A binder at this site on myoferlin has to cover the face of a β-sheet, where aliphatic and small polar side chains lie together, while accommodating the lysines and acidic residues around its edges. The problem is to bury the nonpolar surface without stranding a charge. The binder is a 113-residue nanobody. All structures and binding outcomes described here are computed, and none is measured.

Target sequence: GSSGSSGMLRVIVESASNIPKTKFGKPDPIVSVIFKDEKKKTKKVDNELNPVWNEILEFDLRGIPLDFSSSLGIIVKDFETIGQNKLIGTATVALKDLTGDQSRSLPYKLISLLNEKGQDTGATIDLVIGYDPPSGPSSG

Starting nanobody: QVQLVESGGGLVQPGRSLRLSCAASGYTIGDFMMAWYRQAPGKQRELVASIIGRNFTMYADSVKGRFTISRDNGKNTVYLQMNSLKPEDTAVYYCNVEHEGYWGQGTQVTVSS

Backbone model:
């Protein structure tokens, strides 16, 4: 990544709970995290309704600090070896509580996942999100 | 106060197009997940399209390939381009800031010959 002066958003995708069963058993959950124009993914967890990933996904802020309107998109899918991965649920996480000129890290627990009809699935996801603000213009 | 105002609805013939707009005030939509829902008479409200971050989109199967969601954060506005409209697209369309609970009042789309 770039130097510490460009800023960093670190998303720890910890775990999810109560993912619904599929018609054929337990899903293989995989998480995508979307920040602006970037998407990063965890590995899948095989055959699990309460998956644990504990994966760190990092986003270079490119010198642009978080603001009140900053957010993450979260997409949880069932991995499919044939065809497209199937949607389990989505969430959005406002990042306003991380804003400021100091590095911060906050837990975001029991975030509800919505299905493709916009309905609460009963499943939740746990994250820890860290923010290292960009420093001012480079000394160059 | 947060306000979402939908516009662009109307009466159109099948096969025609409409573009819906959702202008936000009192809330900066930023990269927050935005969605369009619709509700036909006697039916439950259903998700039509959502946009996550800058350009990641999802669509209900019934509208894939015909509808396009987009955003213009400089105008604090979200759009729904609706092509090849069908009578079953008739509904009130609502704009929503997902997971924040802010909803517009809706705009009527009627597709009829």
């Amino acid at each position: 990544g770039s130097s510490g002066s460009s800023g960093m958003l670190r998303v720890i995708v910890e775990s999810a709970s109560n993912i619904p069963k599929t018609k054929f058993g337990k899903p293989d959950p995989i998480v995508s995290v979307i920040f602006k124009d970037e998407k990063k993914k965890t590995k899948k967890v095989d055959n699990e309704l309460n998956p644990v990933w504990n994966e760190i996904l990092e986003f270079d802020l490119r010198g642009i600090p978080l603001d009140f309107s900053s957010s993450l998109g979260i997409i949880v899918k069932d991995f499919e070896t044939i065809g497209q991965n199937k949607l389990i649920g989505t969430a959005t996480v406002a990042l306003k509580d991380l804003t400021g000129d100091q590095s911060r890290s906050l837990p975001y627990k029991l975030i509800s996942l919505l299905n493709e009809k916009g309905q609460d699935t009963g499943a939740t996801i746990d994250l820890v999100i860290g923010y290292d603000p960009p420093s001012g213009p480079s000394s160059g | 106060q947060v306000q979402l105002v939908e516009s662009g609805g109307g009466l159109v013939q099948p096969g025609r197009s409409l573009r819906l707009s959702c202008a936000a005030s009192g809330y900066t939509i930023g990269d927050f997940m935005m969605a369009w829902y619709r509700q036909a008479p006697g039916k439950q409200r259903e998700l039509v399209a959502s946009i996550i971050g800058r350009n990641f989109t999802m669509y209900a199967d019934s509208v894939k390939g015909r509808f396009t969601i987009s955003r213009d954060n400089g105008k604090n506005t979200v759009y729904l381009q609706m092509n090849s409209l069908k009578p079953e697209d008739t509904a009130v369309y609502y704009c929503n800031v997902e997971h924040e609970g802010y909803w517009g009042q809706g705009t009527q789309v009627t597709v009829s010959s």

Residues are numbered sequentially along each chain, without an antibody numbering scheme. Initially, the nanobody's CDR1 lies near target K36, S69 and S71, CDR2 covers target I34 and the K36–K39 stretch, and CDR3 reaches target T92. Each variant is built on and compared with the baseline, the best design up to that point.

## Variant 1: H99N

H99N has a strongly unfavorable predicted effect on binding. In CDR3, H99 rests against target A91, T92 and L114, whereas the smaller asparagine keeps T92 and meets A94. This shift alone does not explain so large a penalty.

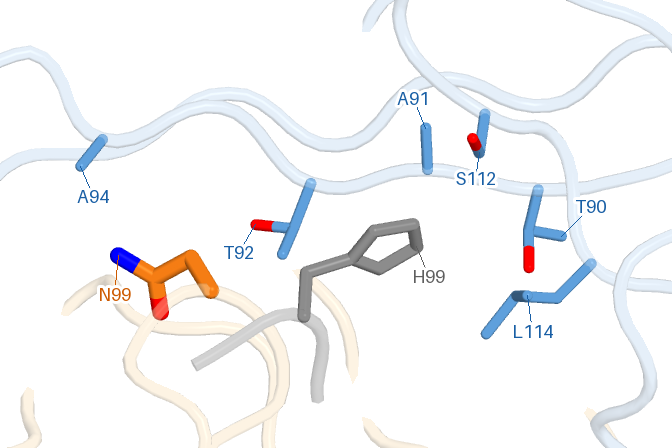
H99N near target A91, T92, A94 and L114, with the old side chain in gray, the new one in orange and target residues in blue. Each close-up shows one of several predicted models, with close polar atoms joined by dashes; a bond that most other predictions lack is treated as absent in the text.

## Variant 2: T28I/M33V/H99S

Next to the baseline, T28I/M33V/H99S is predicted to bind better. In CDR1, I28 loses threonine's contact with target S69, and V33 keeps target T92 but releases T90. In CDR3, S99 touches only target A94, so histidine's contacts are evidently dispensable in this combination.

Neighboring residues also rearrange. Binder D31 and F32 give up their backbone hydrogen bonds to target S71, D31 gains one to S69 and a salt bridge with K36, and F32 meets target F68. The smaller side chains at 33 and 99 may let CDR1 settle differently, although no single mutation can be credited. All three are carried forward.

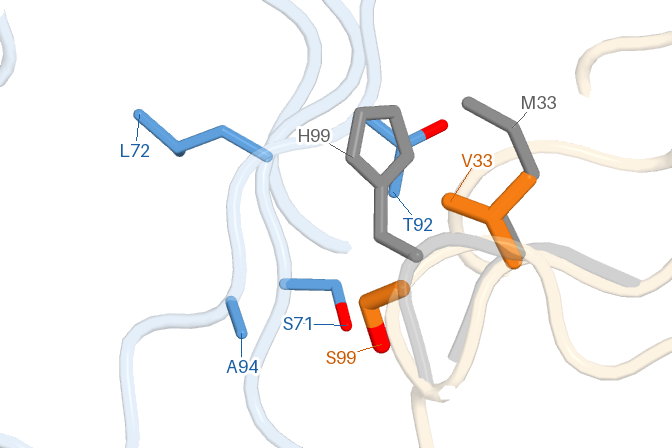
H99S and M33V near target S71, T92 and A94, with the old binder laid onto the new pose.

## Variant 3: D31R/I52L/Y102P

D31R/I52L/Y102P probably causes a large loss in predicted affinity. No reliable binding mode emerges. Arginine replaces the acidic partner of target K36 with a like charge, a plausible liability. However, the variant also alters I52, which contacts target I34, and CDR3's Y102, which grazes target F68.

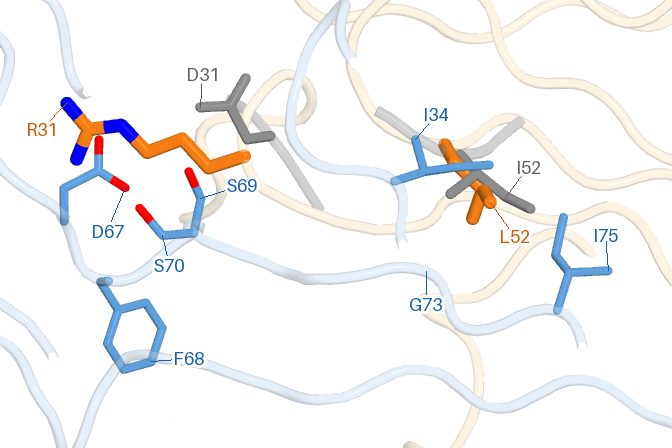
D31R and I52L near target I34, S69 and I75, with the variant laid onto the earlier pose.

## Variant 4: Y27M

Once Y27M is introduced, the modelled interaction strengthens. Neither tyrosine nor methionine at this CDR1 position makes a lasting contact with the target, so contacts do not explain the gain. An indirect effect on loop shape is possible. Y27M joins the baseline.

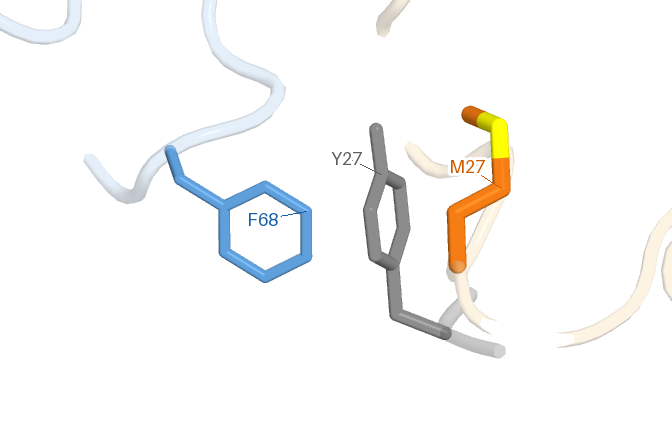
Y27M, with target F68 drawn.

## Variant 5: D31H/R54E/E98H

For predicted binding, D31H/R54E/E98H is very harmful. In CDR2, R54 sits near the like charge of target K36, so glutamate might seem a better match. Yet the variant also removes the D31 carboxylate and changes E98, which lies against target T92. With no dependable pose, these effects cannot be separated.

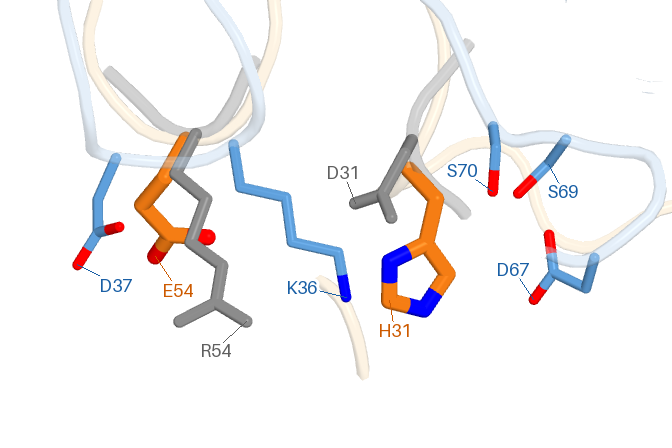
D31H and R54E near target K36, D37 and S69, with the variant laid onto the earlier pose.

## Variant 6: F56I

The computed effect of F56I on binding is strongly unfavorable. The CDR2 phenylalanine spans target I34, D37, E38 and K39, while isoleucine reaches only I34. Hydrophobicity alone appears insufficient: a broad ring can also cover the nonpolar portions of the charged residues.

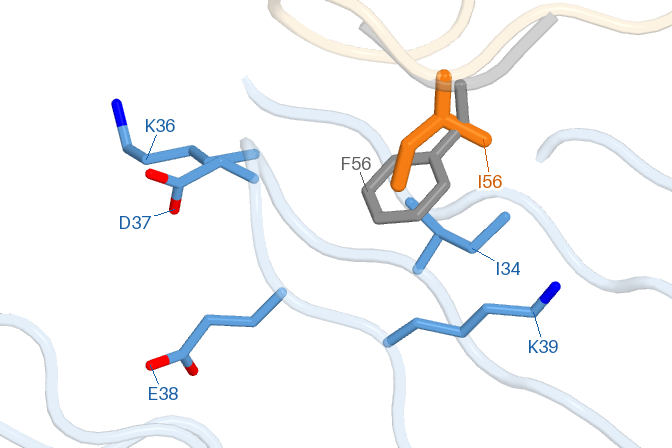
F56I near target I34, D37, E38 and K39.

## Variant 7: F32L/V33S/S99E

Compared with the baseline, F32L/V33S/S99E is expected to bind far worse. L32 keeps the backbone hydrogen bond to target S69 but loses F68, and S33 still touches target T92. E99 adds a hydrogen bond to target S71 and lies along T92, V93 and A94. Meanwhile, binder D31 loses its salt bridge and backbone hydrogen bond, and binder E98 leaves T92. The new contacts apparently fail to compensate.

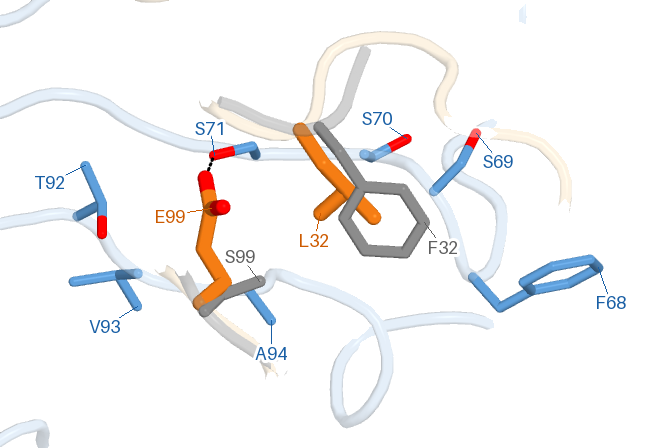
S99E and F32L near target F68, S69, S71 and T92.

## Variant 8: I52L

I52L most likely brings a steep drop in computed affinity. Isoleucine at this CDR2 position packs against target I34, but its isomer yields no credible complex. Since size and hydrophobicity are nearly unchanged, the fit probably depends on side-chain shape. This mutation alone could account for variant 3.

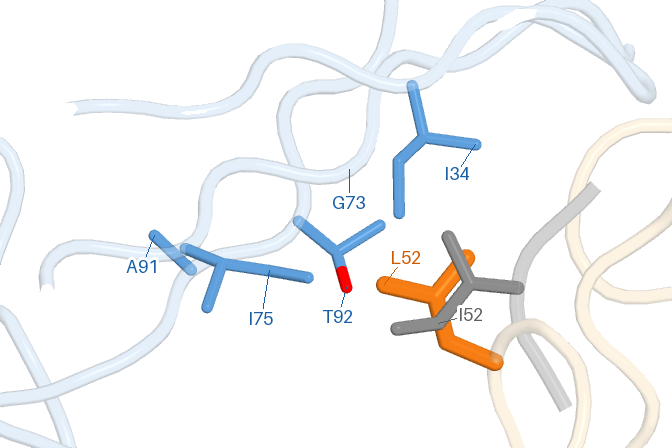
I52L near target I34, G73 and I75.

## Variant 9: F32K/M58Y/E100R

With F32K/M58Y/E100R in place, the predicted interaction weakens sharply. The pose becomes uncertain, and each mutation is a possible cause. Lysine puts a charge where F32 meets target F68, and tyrosine replaces the flexible CDR2 methionine lying on target I75, L87 and T90. Arginine reverses the charge of CDR3's E100, which pairs with target K96.

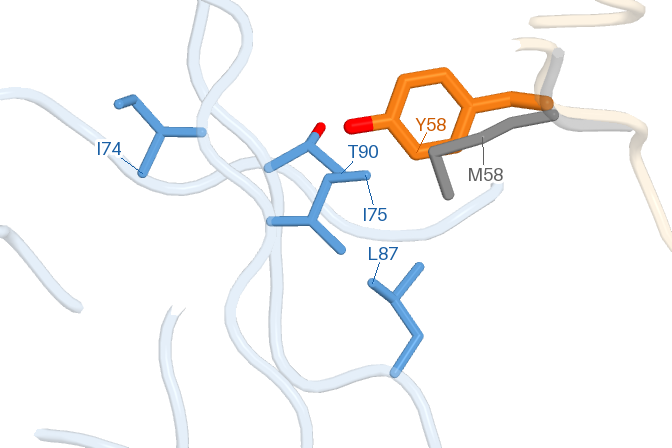
M58Y near target I75, L87 and T90, with the variant laid onto the earlier pose.

## Variant 10: G30N/D31E/S99R

G30N/D31E/S99R is highly detrimental to modelled binding. No trustworthy pose is found, although glutamate preserves the charge facing target K36. Its extra length may matter, as may the added bulk where G30 brushes target S69 or where S99 meets target A94.

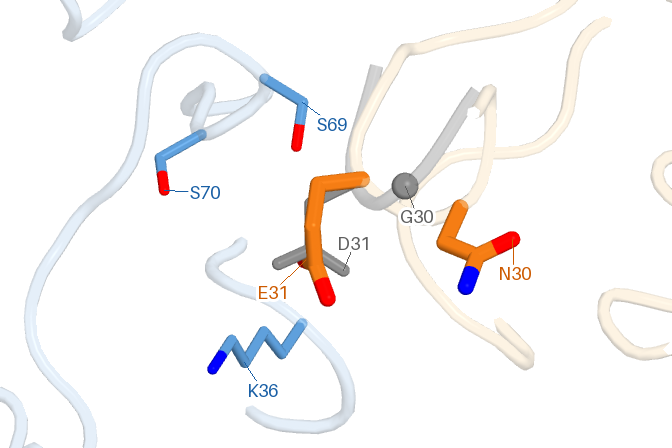
D31E and G30N near target K36, S69 and S70.

## Variant 11: F32P/V33N/R54M

F32P/V33N/R54M has a markedly adverse predicted effect. Proline, which lacks a backbone NH, loses F32's hydrogen bond to target S69 and its contact with F68. N33 keeps target T92 and hydrogen-bonds to the target L72 backbone. M54 retains the backbone bond to target K36 without the like charge, and also touches D37. Binder I29 reaches target D67, but D31 loses its salt bridge and backbone bond. As in variant 7, disruption of CDR1 may outweigh the additions.

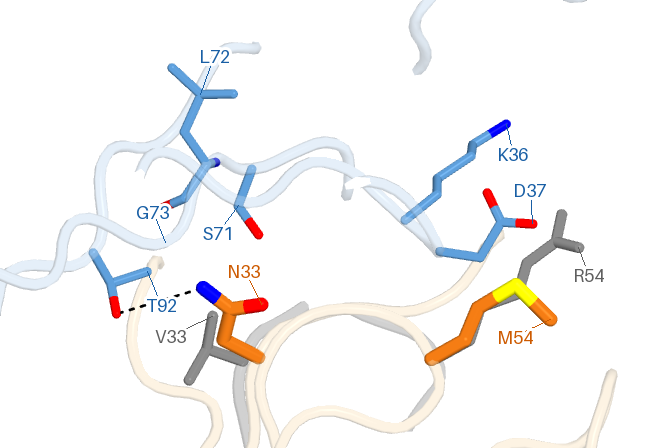
V33N and R54M near target K36, D37, L72 and T92.

## Variant 12: D31Y

Relative to the baseline, D31Y is predicted to bind much more weakly. Aspartate pairs with target K36 and makes a backbone hydrogen bond to S69, whereas tyrosine gives no reliable pose. This isolated change suggests that the position needs a compact acidic side chain, though it does not separate charge from size.

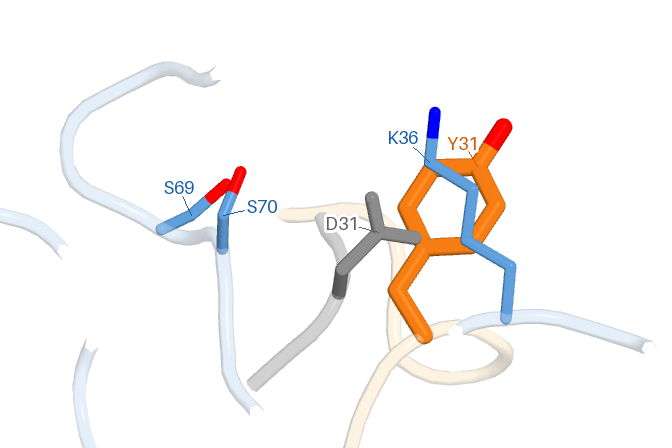
D31Y near target K36, S69 and S70.

## Variant 13: R54N/F56L/M58E

R54N/F56L/M58E probably costs a great deal of predicted affinity. The altered CDR2 finds no well-defined placement. Asparagine replaces the arginine beside target K36, leucine removes the ring covering target I34 and D37–K39, and glutamate brings a charge toward nonpolar target I75 and L87. The last two are plausible liabilities.

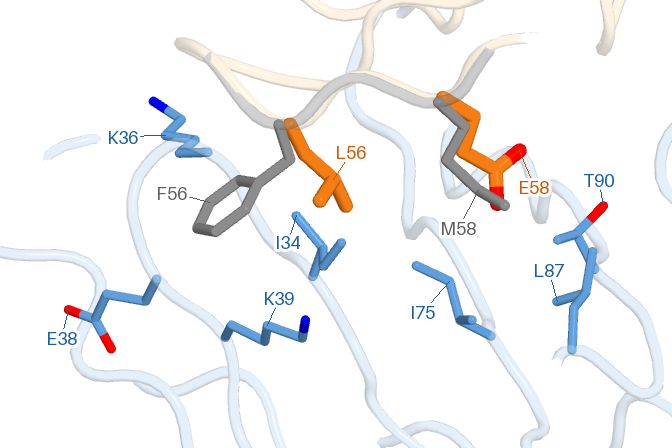
F56L and M58E near target I34, K39, I75 and L87, with the variant laid onto the earlier pose.

## Variant 14: G30L/F32Y/F56Y

Introducing G30L/F32Y/F56Y greatly weakens the computed interaction. Both aromatic rings survive, yet no convincing pose results. The added hydroxyls may fit poorly near target F68 and the I34–K39 stretch, or leucine may restrict the loop where glycine skims target S69.

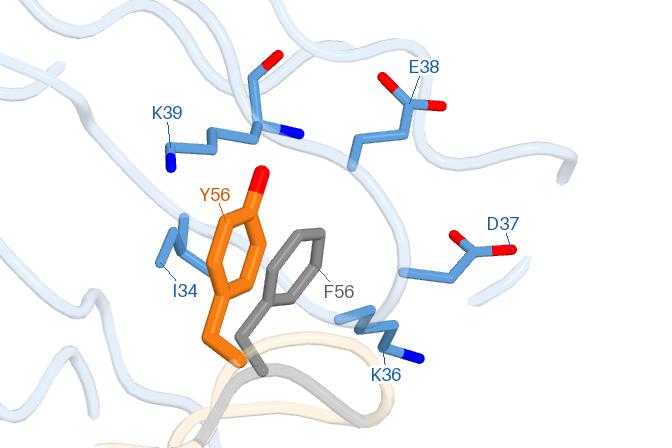
F56Y near target I34, D37, E38 and K39, with the variant laid onto the earlier pose.

## Variant 15: D31S/I52V/E100G

D31S/I52V/E100G does severe harm to predicted binding. It removes the carboxylates that pair with target K36 and K96 and shortens the side chain against target I34. Valine retains isoleucine's β-branching, but with the pose unresolved and other mutations present, its own effect is unknown.

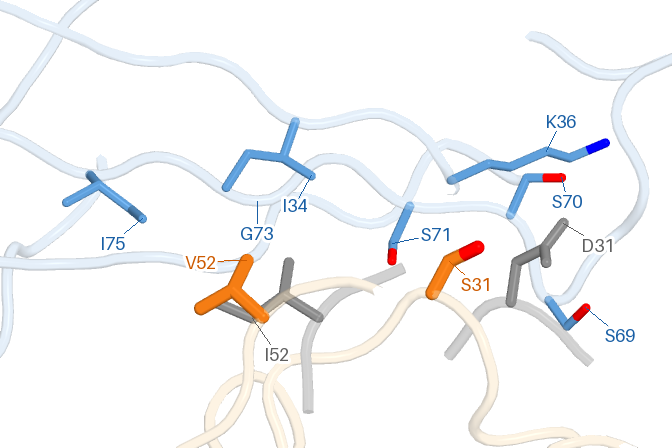
D31S and I52V near target I34, K36 and S69.

## Variant 16: D31S/R54G/S99A

The modelled effect of D31S/R54G/S99A is deeply unfavorable. The complex is again ill-defined. Serine cannot form the salt bridge with target K36, glycine removes the arginine packed against that lysine, and alanine drops a hydroxyl near target A94. The result is consistent with a need for D31 but does not isolate it.

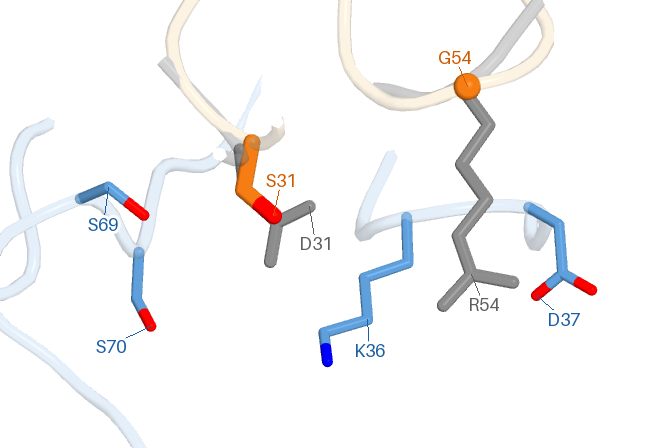
D31S and R54G near target K36, D37 and S69, with the variant laid onto the earlier pose.

## Variant 17: I29D

Against the baseline, I29D is expected to bind far less well. I29 makes only glancing contact with target S69, so direct contacts do not explain why a reliable pose disappears. The isoleucine may support CDR1 through nonpolar packing within the nanobody, which aspartate could not provide.

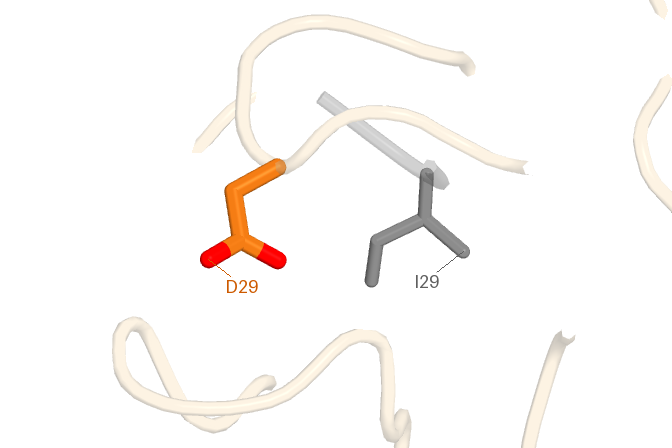
I29D, with the variant laid onto the earlier pose and no target residue close enough to draw.

## Variant 18: I52Y/R54E/M58Y

I52Y/R54E/M58Y likely means a major loss of predicted affinity. The nanobody adopts a different pose. Y52 extends from target I34 to K39 and I75, while E54 has no stable contact and loses the backbone bond to target K36. Y58 leaves target I75, L87 and T90 for K36. The larger rings may be incompatible with the earlier fit of CDR2.

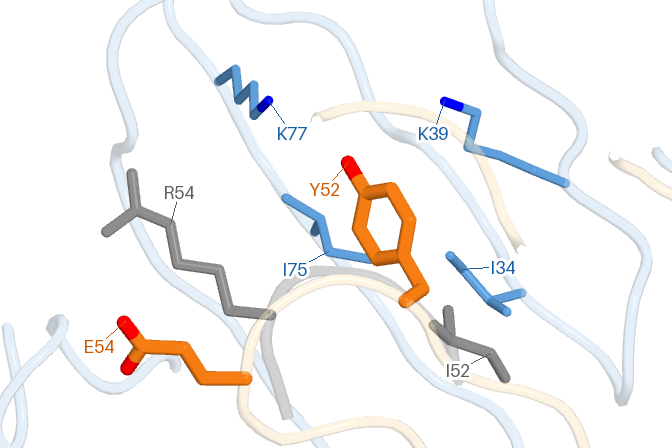
I52Y and R54E near target I34, K39 and I75, with the old binder laid onto the new pose.

## Best design

The best design is variant 4, which carries Y27M/T28I/M33V/H99S. It is predicted to bind far better than the starting nanobody, with a confidently modelled interface.

Final sequence: QVQLVESGGGLVQPGRSLRLSCAASGMIIGDFVMAWYRQAPGKQRELVASIIGRNFTMYADSVKGRFTISRDNGKNTVYLQMNSLKPEDTAVYYCNVESEGYWGQGTQVTVSS

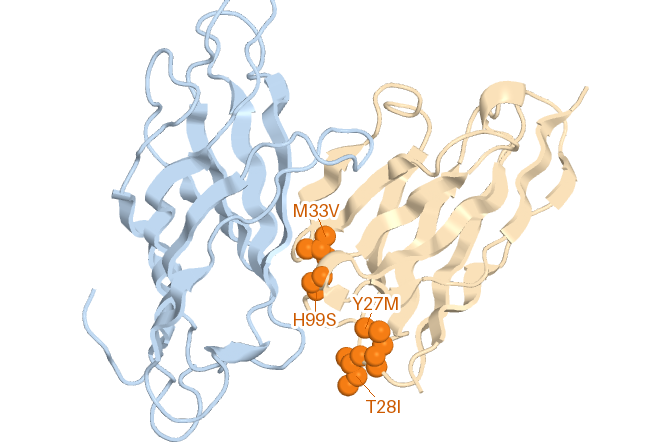
The final complex, with the target in pale blue, the binder in pale orange and side chains that differ from the start as orange spheres.

## What the predictions favor

In CDR1, the predictions favor a short acid at binder position 31 facing target K36, phenylalanine at 32 against target F68, and backbone hydrogen bonds from both to target S69. In CDR2, they favor isoleucine at 52 on target I34 and a broad nonpolar ring at 56 across I34 and D37–K39. Behind these contacts, CDR1 does best with isoleucine at 29 and methionine at 27. Single mutations support the choices at 27, 29, 31, 52 and 56.

Other preferences rest on combined mutations: compact V33 and S99 over target T92 and A94, flexible M58 on target I75, L87 and T90, and acidic E100 opposite target K96. Binder R54 bonds to the target K36 backbone despite the like charge, and framework L47, which is never varied, bonds to the target K117 backbone.

The predictions argue against adding bulk at 31 or charge at 29, removing the ring at 56, and assuming that a conservative swap at 52 is harmless. They also disfavor new polar contacts that come at the expense of CDR1's hold on target K36 and S69.